Client: The target is a carrier domain-containing protein from Adineta steineri, possibly one domain of a longer chain. The binder is an 81-residue minibinder. How does the starting design sit?

Target sequence: MEDLIHSYPILKTRLEHLIDQTRLNSNANSGISTNGNEITIPSISTYISTLLATSNLDVNEALTVQGLDSLLAVELSAGLKKQFGLVISQLALLGGLSVKQIVESVSI
Starting binder sequence: SNPNLKVVKYDLKGLPEEIITDNLEAQKIKLEKLKEDLKSGKGDKKDIREMIDILKDDVEMIKAQIDHPLIDEIMDIIASI

Predicted structure:
Amino acid sequence: MEDLIHSYPILKTRLEHLIDQTRLNSNANSGISTNGNEITIPSISTYISTLLATSNLDVNEALTVQGLDSLLAVELSAGLKKQFGLVISQLALLGGLSVKQIVESVSI
Amino acid sequence: SNPNLKVVKYDLKGLPEEIITDNLEAQKIKLEKLKEDLKSGKGDKKDIREMIDILKDDVEMIKAQIDHPLIDEIMDIIASI
């Protein structure tokens, strides 16, 4: 029984990937927030994922299907302006916009 | 302030009344909380005023497309601060 880790090298590798993916999501939130705050799918997705407390945000799906409500929309709209200079009405967010649609709306 | 603000345009007039009302009620609740925090000295006064300014700008974008009695109530709350 002591050799469970040695007998299941695939399990060990998958556990390490899960831990690393969790750290990358956490580190991305910590490490990305400072450098110019560019409006990109990864940066906006990371910010919104943190606000919605989810690690499974689909950038093609409406935010309202993924946990955005009126109270969170107040915070999200303000946060997007403060962090990214992105001006978007709370009502637009509640109207069914996805991360991809938001980023494409401001394509330079 | 960022001189290169990026504005997302959206037609708000087609939105369901329930979504509009729920959002404006949430904004009113937030502004009343911020007003109380200023009165009580709770929190950072500069951060609170920055948040109020952000919310005012959002409500003004909504007001440009939608008539709603809660908008007038919200603007009165902001003016009272």

Consultant: Every structure and every binding outcome we discuss is computed, and none has been measured at the bench. In the model, an N-terminal loop and two helices of the binder share the work. In the loop, binder K6 and V8 make backbone hydrogen bonds to the target strip around G85 and V87. Y10 lies on target A92, G95 and L97 and hydrogen-bonds to the backbone of G95, while L12 and L15 cover target L91. On the first helix, I20 and N23 also meet L91, Q27 bonds to Q90, and K30 pairs with E75. On the second, E50 and D57 pair with target K82 and K81, D58 bonds to S77, S89 and Q90, and M61 packs against V87 and S89.

Client: Start with D57E, on the second helix. Is predicted binding to the target enhanced by this substitution?

Consultant: No, it is essentially unaltered in the prediction, so the baseline stays. D57 forms a salt bridge with target K81, and E57 forms the same one. Both side chains are negatively charged, which probably explains why the extra length matters little opposite a lysine.

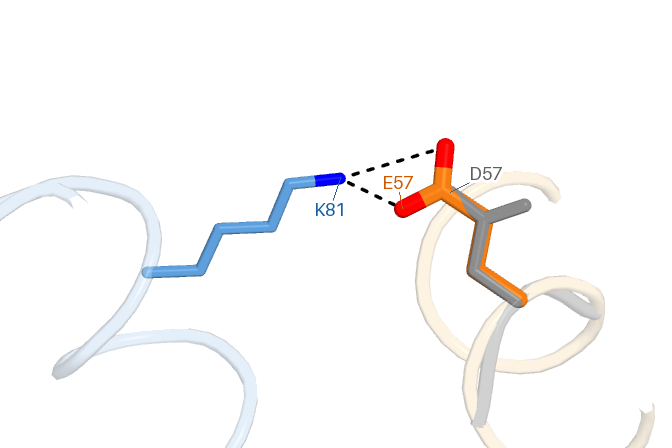
Close-up of D57E, with the old side chain in gray, the new one in orange and target residue K81 in blue. Here and below, any dashes link polar atoms that lie close in one sampled model; the text counts only contacts that most of the models share.

Client: Next is Y10H, in the binder's loop. What happens to predicted binding?

Consultant: It likely goes down, and the baseline is kept. Y10 packs on target A92, G95 and L97 and hydrogen-bonds to the backbone of G95. H10 still reaches A92 and L97 and adds I88, but both contacts with G95 disappear. Binder L5 picks up target K81, which evidently doesn't compensate. Histidine is smaller and more polar than tyrosine, so it is probably a poorer cover for this largely greasy patch.

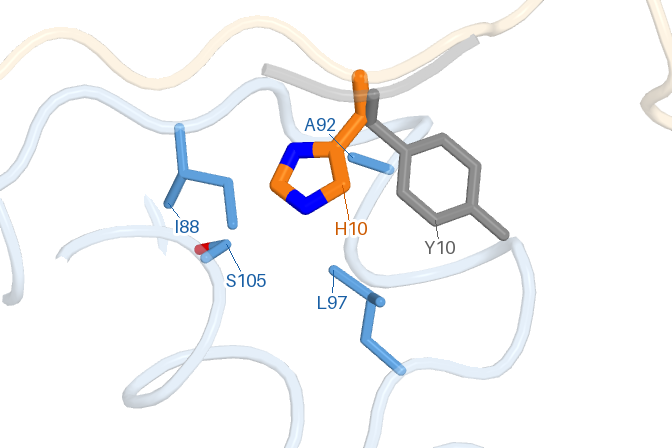
Close-up of Y10H beside target residues I88, A92, L97 and S105.

Client: Two positions earlier in the same loop, consider V8W. Compare it with the baseline: which is predicted to bind the target more tightly?

Consultant: The baseline does, by a large predicted margin, so V8 stays. W8 keeps the backbone hydrogen bonds with target V87 and the packing on I88 and S105, and it even adds L97 and Q101. The cost shows up next door: binder K6 loses I39, and Y10 loses its packing and hydrogen bond at G95. The likely reason is size, with the large tryptophan displacing neighbors that were already well placed.

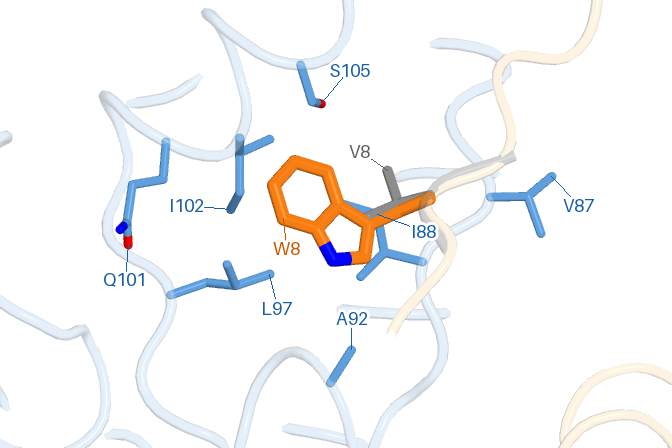
Close-up of V8W near target residues V87, I88, A92, L97, Q101, I102 and S105.

Client: Now L12P, where the loop covers target L91 and A92. Is predicted binding enhanced?

Consultant: No, diminished, according to the prediction, and the baseline stands. P12 still packs on L91 but loses A92. Binder Y10 shifts onto L91 and gives up L97 and both of its contacts with G95, while N23 gains packing on Q90. Proline offers less greasy surface than leucine, which may weaken the cover here.

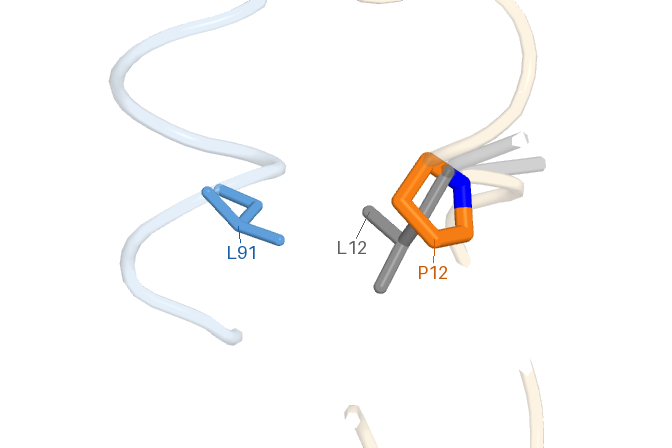
Close-up of L12P at target residue L91.

Client: What happens to predicted binding with L5Y, near the start of the loop?

Consultant: It likely stays put, and the baseline keeps L5. The leucine packs on target G85 and V87; Y5 holds both and adds K81. Tyrosine is large and aromatic, so it can probably replace leucine's greasy contact, but the extra reach to the lysine brings no predicted gain.

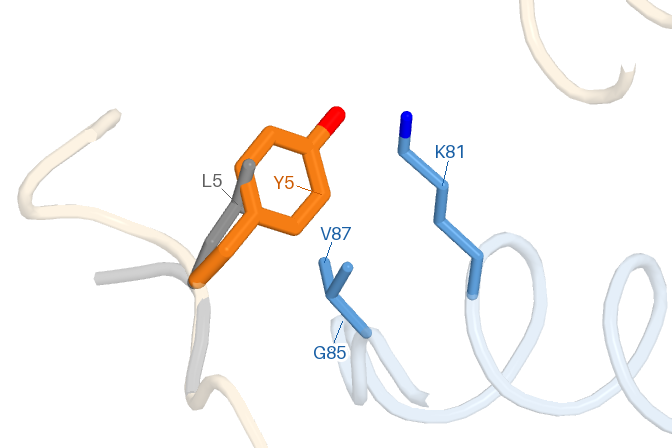
Close-up of L5Y with target residues K81, G85 and V87.

Client: The next design carries three substitutions: K6L, L15Y and D57G. Compare it with the baseline: which is predicted to bind more tightly?

Consultant: The baseline, by a wide predicted margin, so none of the three is carried forward. The whole pose shifts. K6 had backbone hydrogen bonds with G85 and V87 plus packing on I39 and V106; L6 only grazes target S105. Y15 still packs on L91 and gains hydrogen bonds to the backbone of L91 and A92. G57 has no side chain to pair with K81, and that salt bridge is gone. Nearby, V8 loses its backbone bonds with V87. The loosened loop probably matters, but the three changes can't be separated.

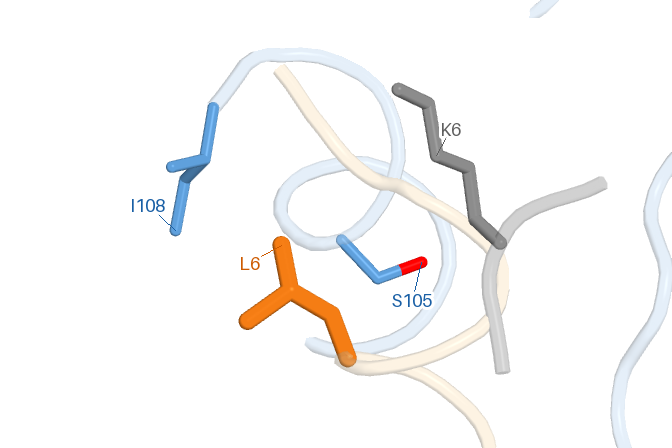
Close-up of K6L with target residues S105 and I108.

Client: On the first helix, A26V. Is predicted binding enhanced?

Consultant: Yes, enhanced, in the prediction, and A26V joins the baseline. A26 touches only target S70. V26 touches S70 and also L71, and binder N23 gains a hydrogen bond to S70. Valine is larger and greasier than alanine, so it probably fills this spot better against the target leucine.

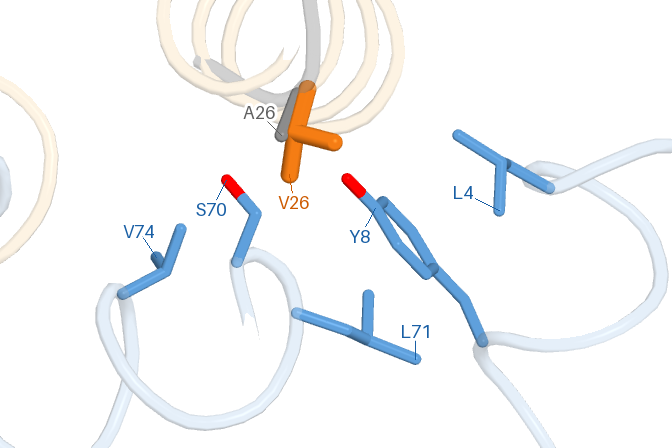
Close-up of A26V near target residues L4, Y8, S70, L71 and V74.

Client: Another triple, built on that new baseline: L15F, Q27R and E50L. What happens to predicted binding?

Consultant: It likely goes down, and steeply, so the baseline is unchanged. The model finds no placement it can trust, which leaves no reliable new contacts to read. What is at stake is clear enough: L15 packs on L91, Q27 hydrogen-bonds to Q90, and E50 lies against K82. E50L removes a negative charge facing a lysine, which may hurt, but the blame can't be divided among the three.

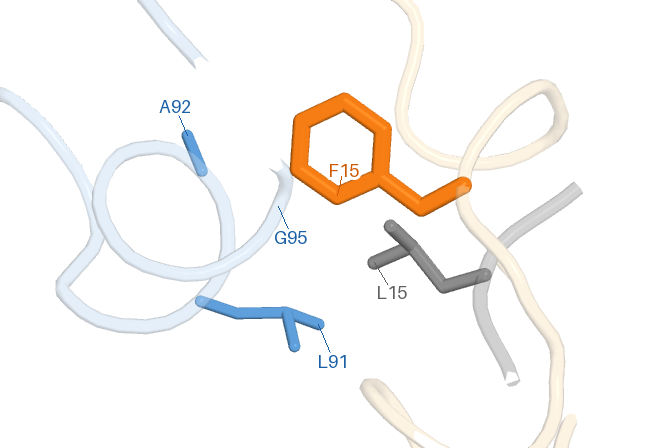
Close-up of L15F with target residues L91, A92 and G95.

Client: D57E comes up again, this time with V26 in place. Compare it with the baseline: which is predicted to bind more tightly?

Consultant: Neither; they look equivalent in the prediction, and D57 remains for now. As before, aspartate and glutamate both form the salt bridge with target K81. The negative charge seems to be what counts, and the changed background at position 26 doesn't alter that.

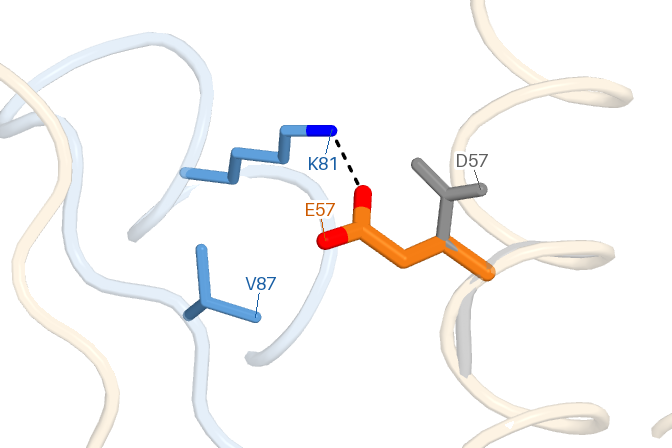
Close-up of D57E on the updated baseline, with target residues K81 and V87.

Client: Then three loop substitutions together: L5K, Y10W and L15T. Is predicted binding enhanced?

Consultant: No, it is strongly diminished in the prediction, and the baseline holds. Again there is no dependable pose, so the new contacts are unknown. The baseline has L5 on G85 and V87, Y10 on A92, G95 and L97, and L15 on L91. L5K puts a positive charge in a region that includes target K81, which could contribute, but nothing here isolates it from the other two.

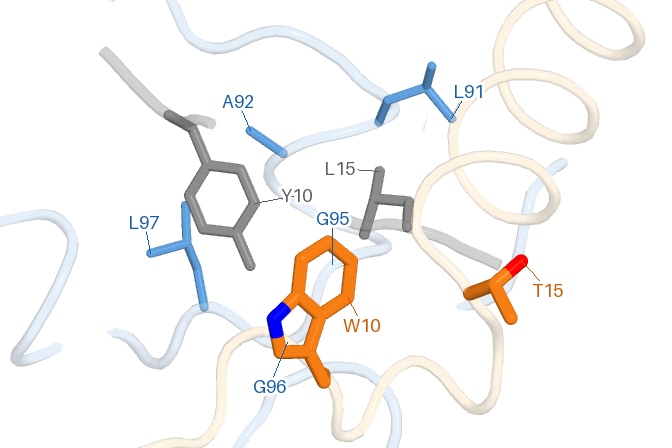
Close-up of Y10W and L15T with target residues L91, A92, G95, G96 and L97.

Client: I20L is a much quieter change, on the first helix. What happens to predicted binding?

Consultant: It likely goes down, by a large amount, so I20 stays. Isoleucine packs on target L91; with leucine, the model no longer settles on a credible pose. The two side chains are equally greasy and similar in size, so the contacts don't explain such a large drop. The most one can say is that this position appears sensitive to shape.

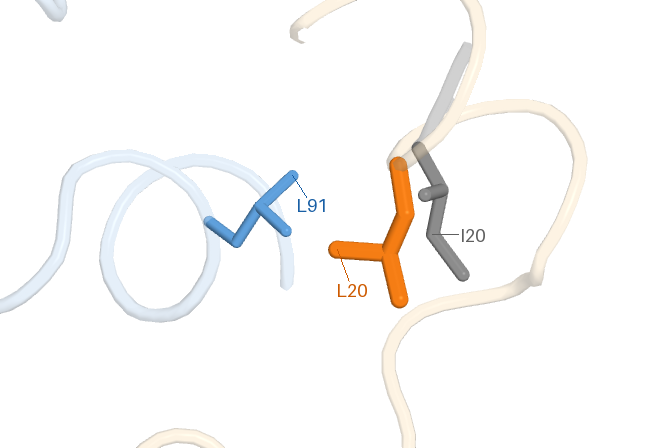
Close-up of I20L at target residue L91.

Client: Still on the first helix, Q27Y. Compare it with the baseline: which is predicted to bind the target more tightly?

Consultant: The baseline, by a large predicted margin, and it is retained. Q27 hydrogen-bonds to target Q90 and packs on it. Y27 keeps the packing but swaps that bond for one to the backbone of L91. Around it, binder I20 loses L91 and N23 loses its hydrogen bond to S70. Tyrosine's bulk probably disturbs these neighbors.

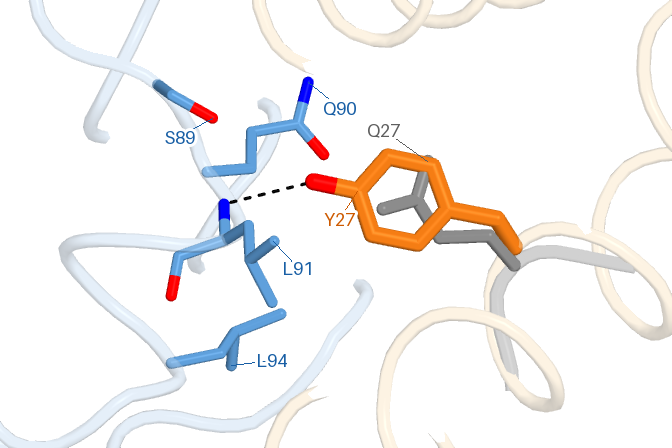
Close-up of Q27Y with target residues S89, Q90, L91 and L94.

Client: A triple next: E25R, Q27N and D57E. Is predicted binding enhanced?

Consultant: Yes, enhanced, in the prediction, and all three substitutions enter the baseline. E25 has no steady contact, whereas R25 packs on target Y8. N27 keeps the hydrogen bond to Q90 with a shorter side chain, though it gives up the packing. E57 keeps the salt bridge with K81, and binder V8 regains some contact with S105. D57E alone is neutral both times it is tried, so the gain more likely involves E25R, Q27N or the combination; which one remains open.

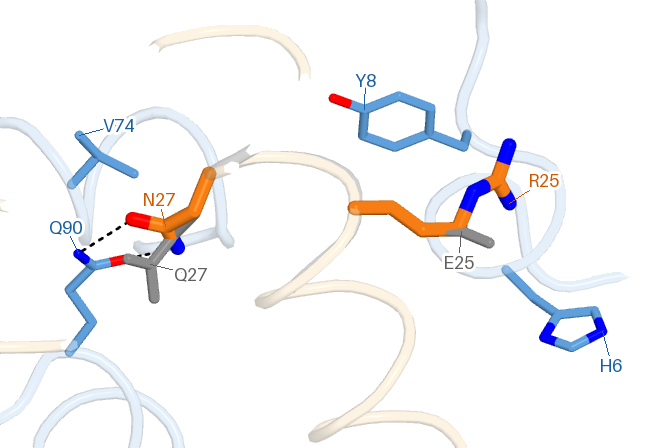
Close-up of Q27N and E25R with target residues H6, Y8, V74 and Q90.

Client: On that baseline, M61D on the second helix. What happens to predicted binding?

Consultant: It likely goes down sharply, so M61 stays. Methionine packs on target V87 and S89. D61 makes no steady contact with the target, and neighboring D58 loses its hydrogen bond to S89. A charged side chain is a poor replacement for a greasy one beside a valine, which is the probable reason.

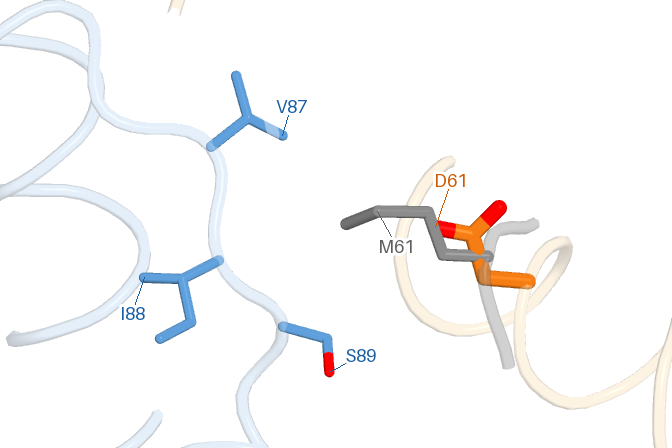
Close-up of M61D with target residues V87, I88 and S89.

Client: Now E18I, on the first helix. Compare it with the baseline: which is predicted to bind more tightly?

Consultant: Neither; the prediction puts them level, and E18 is kept. Neither E18 nor I18 has a steady contact with the target. The only change is that binder K30 gains packing on V74. A position this detached from the target probably has little direct say in binding.

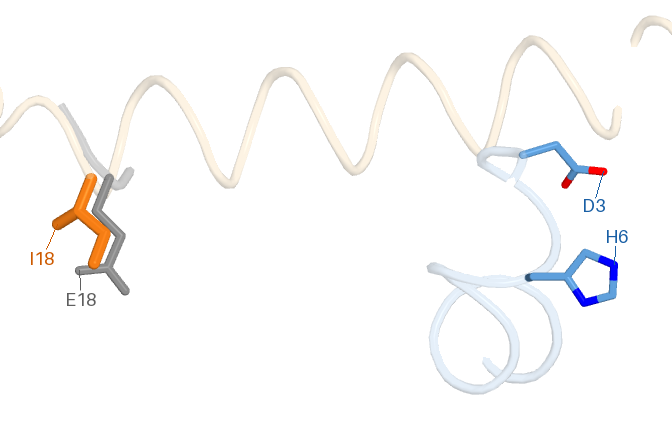
Close-up of E18I with nearby target residues D3 and H6.

Client: Back in the loop, L5F. Is predicted binding enhanced?

Consultant: No, essentially unaltered, as predicted, and L5 remains. In this baseline L5 packs on target K81, G85 and V87, and F5 packs on the same three. Together with the neutral L5Y, this suggests that a large greasy or aromatic side chain is enough here.

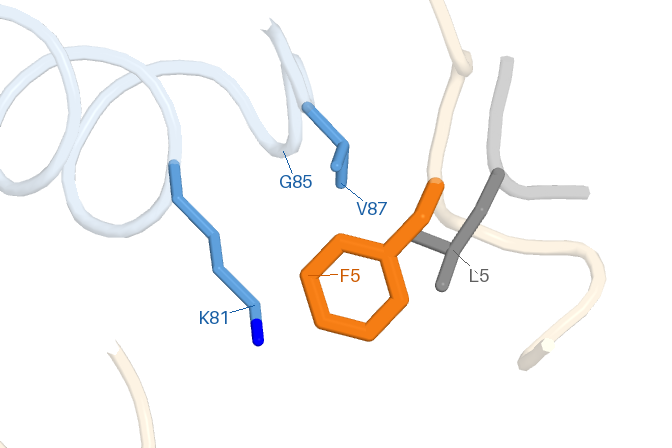
Close-up of L5F with target residues K81, G85 and V87.

Client: Three more at once: V7L, V8Y and I54Y. What happens to predicted binding?

Consultant: It likely goes down, and the baseline stands. L7 still packs on V87. Y8 keeps its backbone hydrogen bonds with V87 and adds packing on A92, L97 and V106. Y54 stays on A78 but trades K82 for K81. Elsewhere, binder D22 gains a hydrogen bond to S70, while N23 loses its own there and D58 loses the one to S89. The bulk at position 8 may contribute, as V8W fares badly alone, but this design doesn't isolate it.

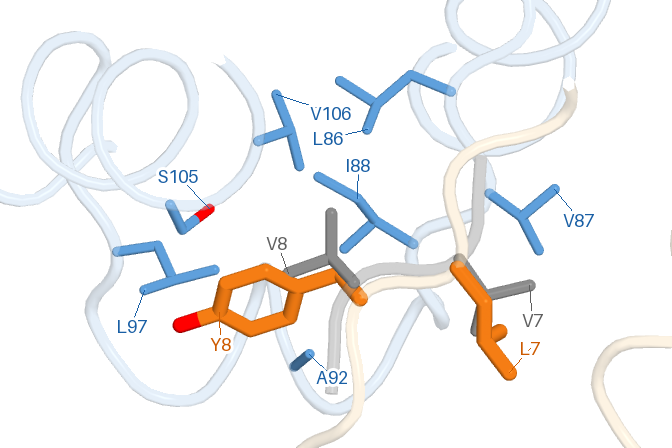
Close-up of V8Y and V7L with target residues L86, V87, I88, A92, L97, S105 and V106.

Client: L15V, a single trim in the loop. Compare it with the baseline: which is predicted to bind the target more tightly?

Consultant: The L15V design, by prediction, and V15 joins the baseline. L15 packs on target L91, while V15 makes only faint contact with L91 and G95. Meanwhile binder L12 gains S89 and I19 gains L94, though V8 loses S105. The smaller side chain may let its neighbors settle better, but the contacts give only partial support for that.

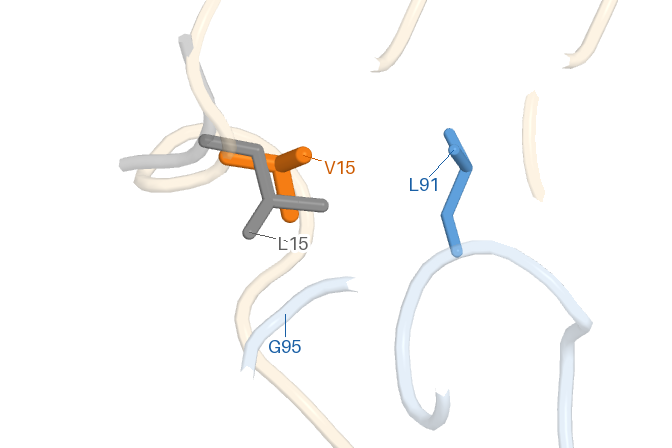
Close-up of L15V with target residues L91 and G95.

Client: And I29V, K30H and D58R together. Is predicted binding enhanced?

Consultant: No, it is heavily diminished in the prediction, and all three are left out. V29 gains target Y8 and L15, and H30 packs on target L15 and I19, but K30's salt bridge with E75 is lost. D58 has hydrogen bonds to S77, S89 and Q90; R58 barely meets S77 and Q90. Binder L12, I54 and M61 also lose contacts with S89, K82 and V87 respectively. Losing D58's bonds is a plausible cause, though the three substitutions aren't separated.

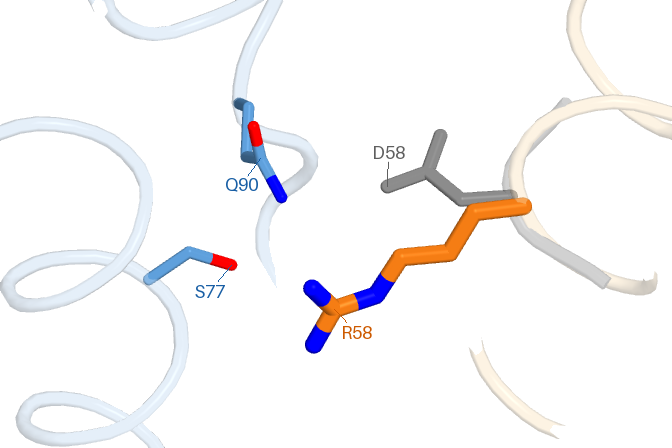
Close-up of D58R with target residues S77 and Q90.

Client: So which design ends up best?

Consultant: The baseline carrying E25R, A26V, Q27N, D57E and L15V, which is predicted to bind far better than the starting design.

Final binder sequence: SNPNLKVVKYDLKGVPEEIITDNLRVNKIKLEKLKEDLKSGKGDKKDIREMIDILKEDVEMIKAQIDHPLIDEIMDIIASI

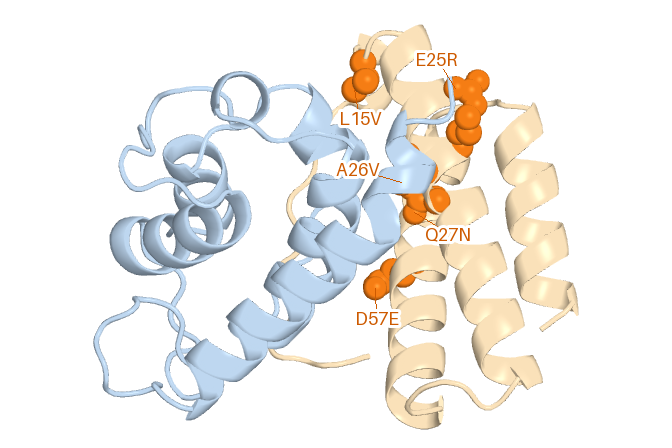
The whole final complex, with the target in pale blue, the binder in pale orange and the side chains that differ from the start as orange spheres.

Client: What does this target want from a binder?

Consultant: The predictions favor a loop that holds its backbone hydrogen bonds along target G85 and V87, with a modest side chain at position 8; tryptophan there is costly. Position 5 accepts leucine, tyrosine or phenylalanine. Y10 is best left alone, since histidine loses G95, and L12 is preferred over proline. At position 15, valine beats leucine.

On the first helix, they favor isoleucine at 20 and valine at 26 for the greasy ground around L91 and L71. At 27, a compact side chain that bonds to Q90 looks suitable, and tyrosine does not. Arginine at 25 is promising but tested only in company.

On the second helix, they favor an acid at 57 facing K81, of either length, and a greasy methionine at 61, not an acid. Keeping E50 opposite K82, and D58 with its cluster of hydrogen bonds, looks prudent, although the changes there were only tried alongside others. Above all, avoid bulk that gains contacts of its own while pushing good neighbors away.